The target was a DUF1934 domain-containing protein from Streptococcus: MDIHLRNEIDLDGQIEVVDQQFQVEVKEKDGNLYLIYSNDEAEKVVIKCDEEELVMTRFSTPKSIMRFISGKEAIVTIPTPLGIQHFVTDTKRYQLNRSDQSVQLQYELKGLENQQLFASYDLEISWK

The starting binder was a nanobody, numbered straight along its chain: EVQLVESGGGLVQAGGSLRLSCVASGIRSGIKWAAWYRQPPGNERDWVATIQYGDTYYADSVKGRFTVSRDNAKNTLYLQMNSLEPEDTATYYCWDFLFQIWGQGTLVTVSS

The two are predicted to dock like this:
Amino acid sequence: MDIHLRNEIDLDGQIEVVDQQFQVEVKEKDGNLYLIYSNDEAEKVVIKCDEEELVMTRFSTPKSIMRFISGKEAIVTIPTPLGIQHFVTDTKRYQLNRSDQSVQLQYELKGLENQQLFASYDLEISWK
Amino acid sequence: EVQLVESGGGLVQAGGSLRLSCVASGIRSGIKWAAWYRQPPGNERDWVATIQYGDTYYADSVKGRFTVSRDNAKNTLYLQMNSLEPEDTATYYCWDFLFQIWGQGTLVTVSS
């Protein structure tokens, strides 16, 4: 089974695409869907999601945790060598379709303190 | 499609210099938030240097020896490495935070 991640990234009015595909293990527990794969760097990635939110954990050094709450902002914390940096994911649209085995996710990445918009993202995740 | 491609690695004697390049194809808005990491043989990937908009940051082990820079007309991130030591031997990777992608890496070997 393969996971396909296609992200359309709008940076200063320029839209660029990052398109990735990996082998995935799919699990379901207590209403949560778990998508487990290794990226090109051989780092484990776990996507945990339901109808209301998605949490993507990349087990790198440092570990990265991205949270997306349908229609809401979420504070994300990314450890860096310079210390912990805080950001906001502002999720404009989130839709899990279990029958189609897909997630559509439209969000903005912003600075926590100044609400500076860094980029806008249109991420489609599918597994088949 | 956005891709990062590193180059400029090779074999160099201790005390020597190298300049690494990371060409960012498909980033027409310019490189805004990018970093160099390195992975020594048999070890985990370590942070080396960051450009974050107008600011630069360095790991303590490379301060004063390495300089990160960019040329957005060429869509390229650079790492100037001076006074190289055998402990600098690693595969060097570039990373773009906003696109969350890595390059393929370029090997630097520093001989004593």
């Amino acid at each position: 089974m393969d996971i396909h991640l296609r992200n359309e990234i709008d940076l200063d009015g320029q839209i660029e695409v990052v398109d990735q595909q990996f082998q995935v293990e799919v699990k379901e527990k207590d209403g949560n869907l778990y998508l487990i794969y290794s990226n090109d760097e051989a780092e484990k990635v776990v996507i945990k999601c339901d109808e209301e939110e998605l949490v993507m954990t990349r087990f790198s050094t440092p570990k990265s945790i991205m949270r997306f709450i349908s229609g809401k902002e979420a504070i994300v914390t990314i450890p860096t060598p310079l210390g912990i940096q805080h950001f906001v994911t502002d999720t404009k649209r989130y839709q899990l379709n279990r029958s189609d085995q897909s997630v559509q996710l439209q969000y903005e990445l912003k600075g926590l303190e100044n609400q500076q918009l860094f980029a806008s993202y249109d991420l489609e995740i599918s597994w088949k | 499609e956005v891709q990062l491609v590193e180059s400029g690695g090779g074999l160099v004697q201790a005390g020597g210099s190298l300049r690494l390049s990371c060409v960012a194809s498909g980033i027409r808005s310019g490189i805004k938030w990018a970093a160099w990491y390195r992975q020594p043989p048999g070890n985990e990937r370590d942070w080396v240097a960051t450009i974050q908009y107008g600011d630069t940051y360095y790991a303590d082990s490379v301060k004063g020896r390495f300089t990160v820079s960019r040329d957005n007309a060429k869509n390229t991130l650079y790492l100037q490495m001076n006074s190289l030591e055998p402990e600098d031997t690693a595969t060097y990777y570039c990373w773009d935070f906003l696109f969350q992608i890595w390059g393929q890496g370029t090997l630097v070997t520093v001989s004593s």

The site combined a hydrophobic patch (I9, L11, V18, F87, L109, F118), a strand presenting E16, and a loop running from I78 to L82. The binder's CDR1 lay by target D12 and E16, CDR3 covered much of the patch, and CDR2 reached F118 and L82. All structures and binding effects here were computed, not measured. Each mutant was built on and compared with the best design so far, called the reference.

The first mutant, Q52N with Y53G, was predicted to bind far more loosely than the reference. In CDR2, Q52 had no steady partner, while Y53 rested against target F118. Losing that ring was a plausible cost, but the mutant could not be placed reliably and the two mutations could not be separated.

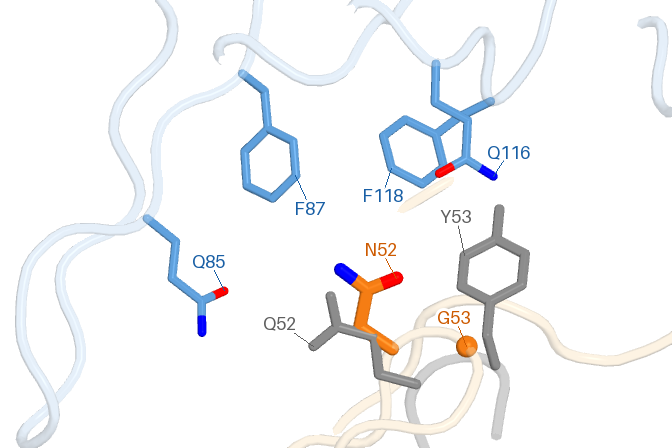
Q52N and Y53G near target Q85 and F118, with old side chains gray, new ones orange and target residues blue. Each close-up shows one of several predicted models, with close polar atoms joined by dashes; the text follows the consensus of the predictions, so the two can differ.

S29V with Q52N came out as a much weaker predicted binder. CDR1's S29 had sat against target L11 and Q14, where a branched valine might be cramped. With no trustworthy pose, and Q52N present again, that remained a guess.

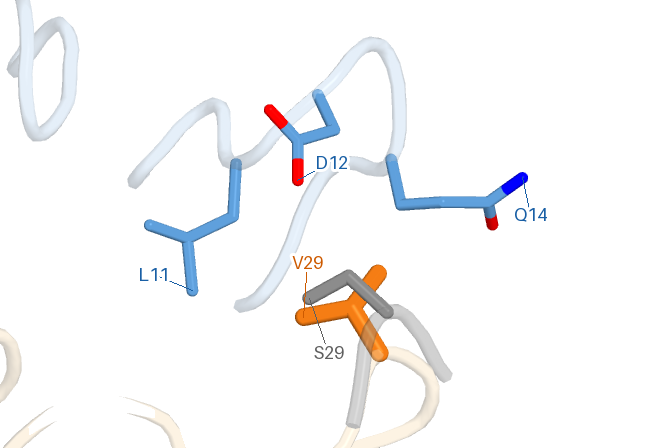
S29V beside target L11, D12 and Q14.

According to the prediction, S29I with Y57F bound far worse. It put a still larger branched side chain by target L11 and took the hydroxyl off the CDR2 tyrosine that touched target L82. The model found no convincing arrangement to show which mattered.

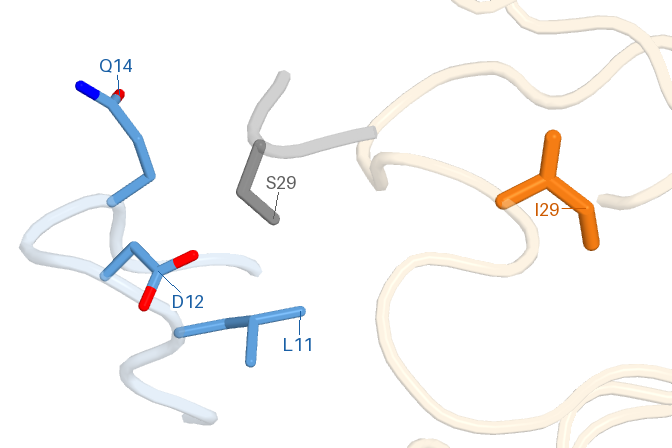
S29I, laid onto the earlier pose, beside target L11, D12 and Q14.

Y53F alone was predicted to loosen binding. The ring still met target F118, but the binder's F97 lost touch with target F87 and L109. The tyrosine hydroxyl had made no steady hydrogen bond to the target, so its contribution may have been indirect.

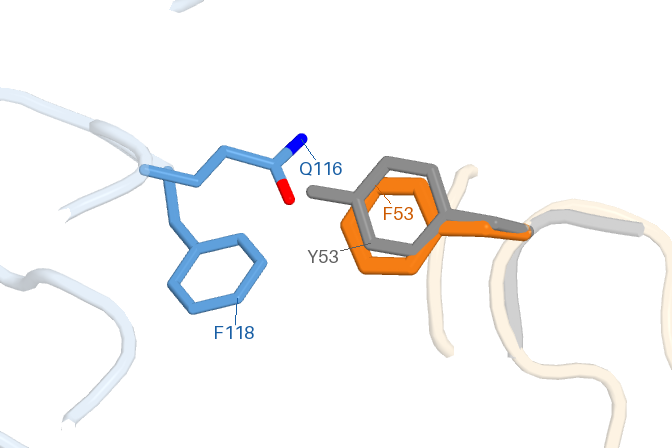
Y53F near target Q116 and F118.

F99L gave a stronger predicted binder and became the reference. In CDR3, the phenylalanine had touched target I9, L11, E16 and V18, whereas leucine kept only I9 and E16. Target E16 also exchanged its salt bridge with binder R28 for a hydrogen bond with S29. The smaller side chain may have let CDR1 settle more comfortably against that strand.

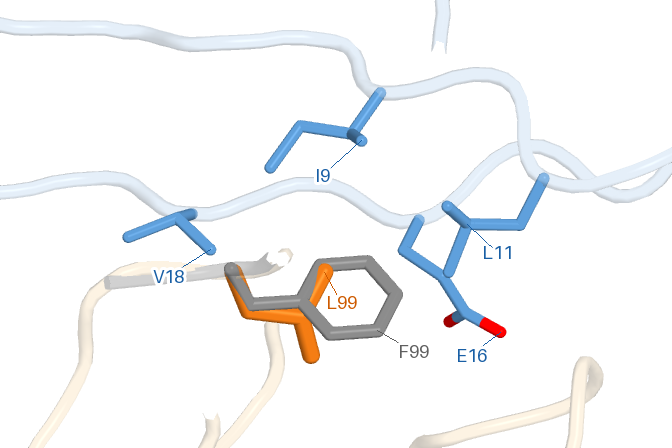
F99L among target I9, L11, E16 and V18.

S29G was modelled as binding about as well as the reference, which stayed in place. Glycine gave up the serine's contacts with target L11 and Q14 and its side-chain hydrogen bond to E16, but kept the backbone bond to E16. The serine side chain therefore seemed dispensable.

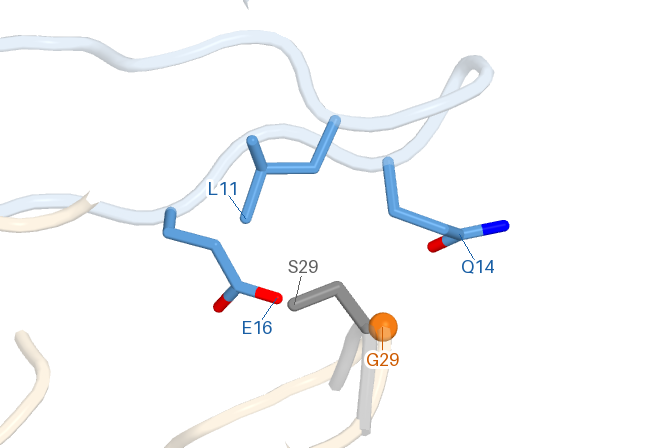
S29G beside target L11, Q14 and E16.

F97Q with I101F was predicted to bind far more tightly, and both CDR3 mutations joined F99L in the reference. F97 had touched target I78, F87 and L109, while glutamine kept only I78. At 101, the larger ring extended isoleucine's contact with target V18 to Q20. The binder also shifted: its W33 reached target I78, and its framework residues Y37 and E44 gained a contact with S60 and a hydrogen bond to T61, respectively. Moving bulk from one CDR3 position to another may have improved the overall seating, though neither mutation was tested alone.

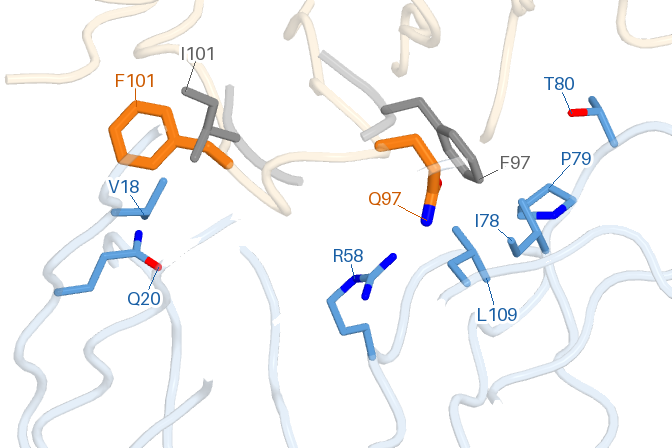
F97Q and I101F with target V18, Q20, I78 and L109.

K32G with Y57F was a much weaker binder in the prediction and had no dependable pose. CDR1's K32 had formed a salt bridge with target D12, and Y57 now lay against target P81 and hydrogen-bonded to Q85. The new side chains could make neither polar link, but the blame could not be divided.

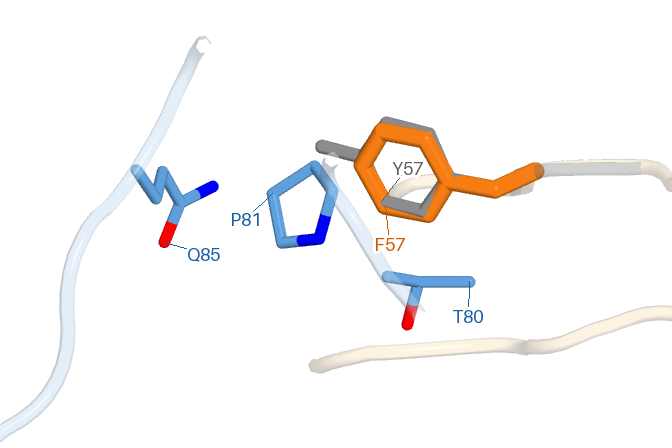
Y57F, laid onto the earlier pose, near target T80, P81 and Q85.

The prediction had L98I with L99V binding far worse. L98 had touched target L11 and made a backbone hydrogen bond to Y121, while L99 by now covered I9, E16 and V18. Both replacements branch close to the backbone, which may have distorted CDR3, although the pose was too uncertain to tell.

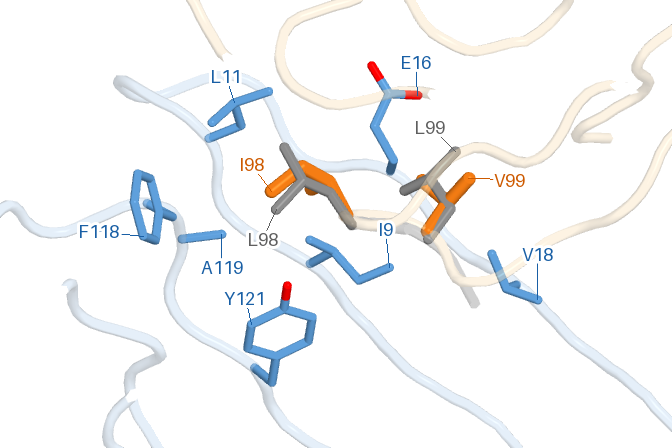
L98I and L99V near target I9, L11, V18 and Y121.

T50V was expected to bind more loosely. The CDR2 threonine had no steady partner, and valine added hydrophobic contact with target P81 and L82. But the binder moved, losing the links from its W33, Y37 and E44 to target I78, S60 and T61. The local gain apparently came at the expense of the wider fit.

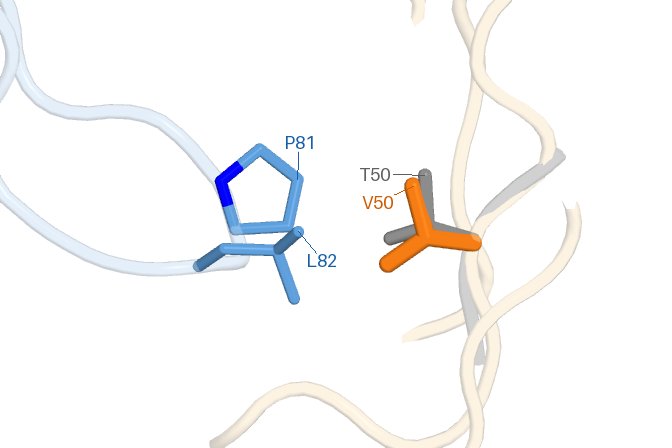
T50V by target P81 and L82, with the old binder laid onto the new pose.

Y57G gave a comparable predicted binder and was not carried forward. Glycine only grazed target P81 and lost the hydrogen bond to Q85, while binder V2 and Q39 picked up target V18 and A42. The tyrosine thus looked expendable, hinting that its lost hydroxyl alone did not explain the earlier Y57F pairs.

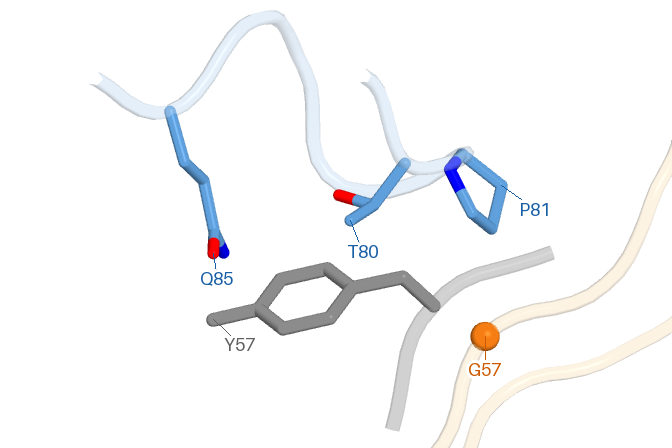
Y57G near target T80, P81 and Q85.

According to the model, R28N with L99W bound far worse, and its position on the target was unresolved. CDR1's R28 had hydrogen-bonded to the backbone of target I15 and, through its own backbone, to E16. Asparagine has less reach, and tryptophan may have crowded a spot where leucine had beaten phenylalanine. Either could have been responsible.

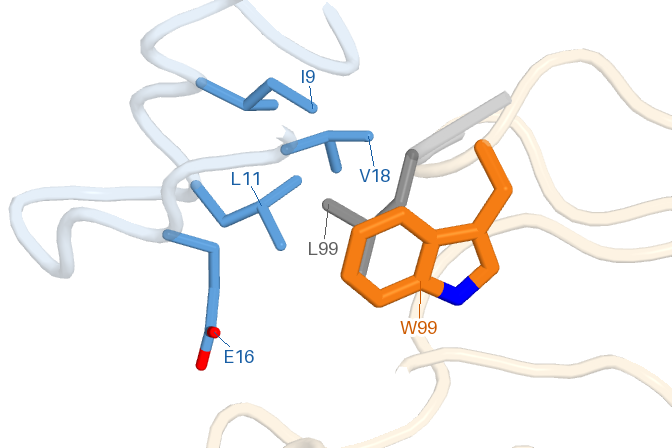
L99W among target I9, L11, E16 and V18.

W95L with L98R was predicted to be far looser. At the base of CDR3, W95 had lain against target R58, and leucine found no lasting partner. R98 gained a salt bridge to target D12 and contacts with F118 and A119, yet the binder shifted and its S29 lost hydrogen bonding to target E16. The new contacts evidently did not make up for the losses.

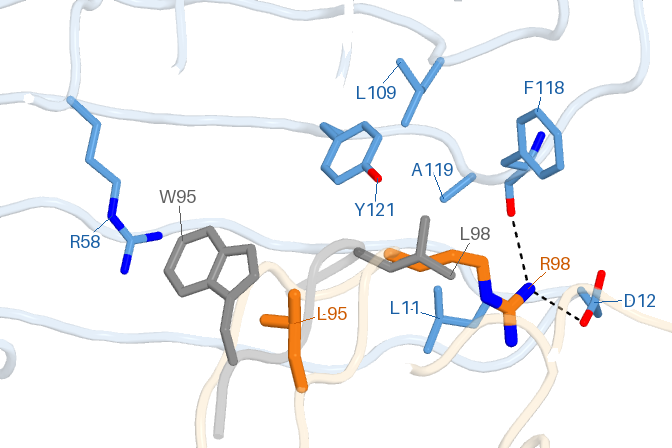
L98R and W95L with target D12, R58, F118 and A119.

G26V alone made a much weaker predicted binder. Both glycine and valine merely brushed target E16, so local contacts explained little. Farther away, binder Y37, W47 and Q97 lost their links to target S60, T61 and I78. Glycine may have allowed a CDR1 backbone shape that valine resists.

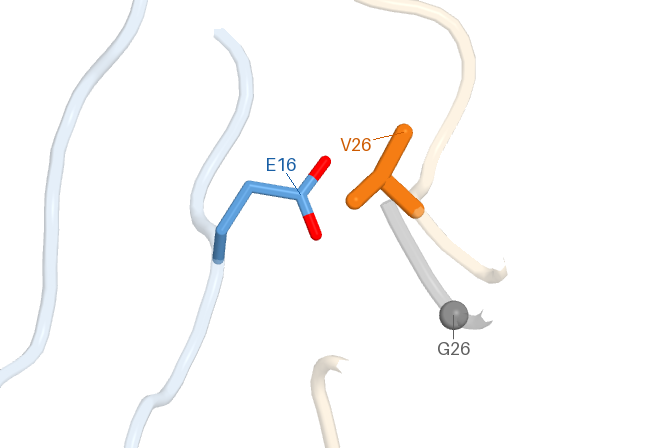
G26V near target E16.

S29A with Q52T bound far worse in the prediction. Alanine kept the L11 contact and the backbone bond to target E16, losing the side-chain bond. Threonine lost the hydrogen bond that Q52 had by now formed with target Q85. Since S29G had been tolerated, suspicion fell more on Q52T, though alanine's methyl group could not be cleared.

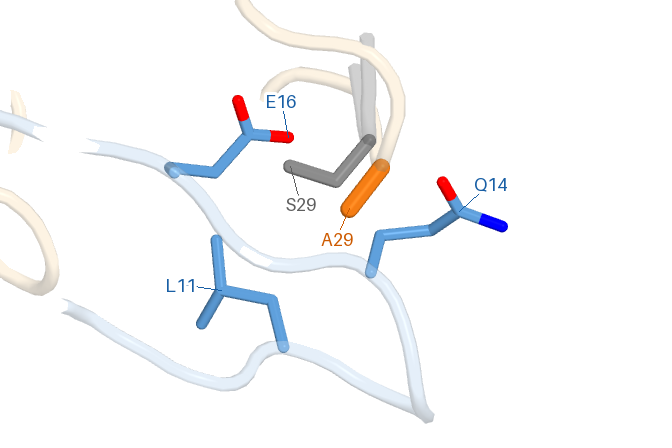
S29A beside target L11, Q14 and E16.

W95R with L98F was predicted to bind far more loosely. R95 put a positive charge next to target R58, and F98 reached target F118 and A119 but lost the backbone bond to Y121. The binder shifted, and its Y37, E44 and R45 let go of target S60 and T61. Charge repulsion and extra bulk were both plausible causes.

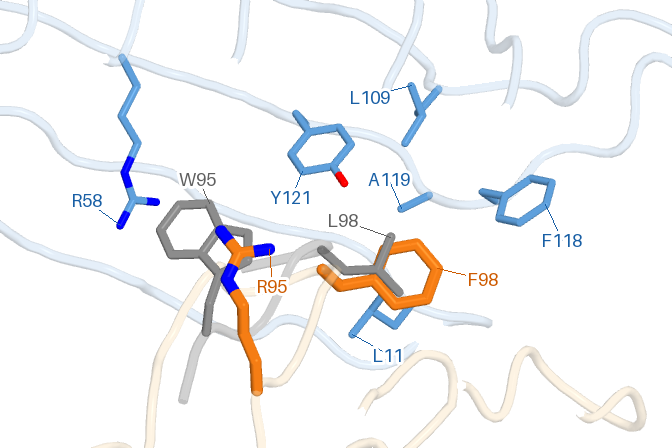
L98F and W95R with target R58, F118 and Y121.

The best design carried F97Q, F99L and I101F, had a confidently modelled interface, and was predicted to bind far better than the start: EVQLVESGGGLVQAGGSLRLSCVASGIRSGIKWAAWYRQPPGNERDWVATIQYGDTYYADSVKGRFTVSRDNAKNTLYLQMNSLEPEDTATYYCWDQLLQFWGQGTLVTVSS

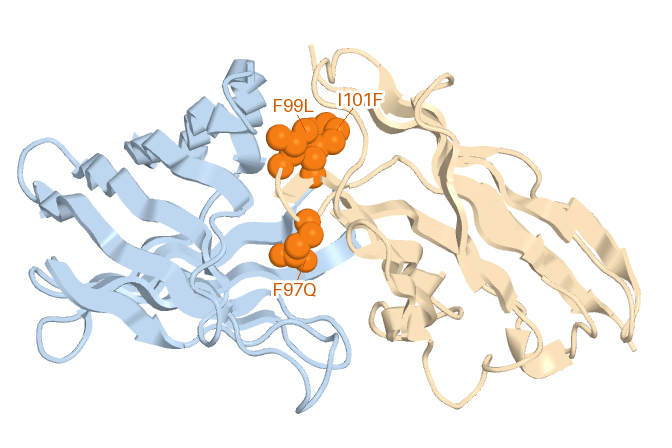
The final complex, with the target pale blue, the binder pale orange and the mutated side chains as orange spheres.

For this target, the predictions favored a well-fitted CDR3: leucines at 98 and 99 against target L11, I9 and V18, and glutamine at 97 paired with phenylalanine at 101, the latter covering V18 and Q20. They also favored keeping the binder's G26 and Y53, with threonine rather than valine at 50. Position 29 accepted serine or glycine, and 57 tyrosine or glycine.

Other supports were never tested alone. Binder W33 covered target I78, F87, L109 and F118, W95 lay against R58, K32 paired with D12, Q52 bonded to Q85, and the backbones of R28 and S29 held E16. Mutants with bulkier or beta-branched residues at 98 or 99, or a positive charge facing target R58, fared badly, though always alongside a second mutation. Above all, the predictions favored preserving the framework's hold on target S60 and T61, which several weaker mutants loosened even while adding contacts elsewhere.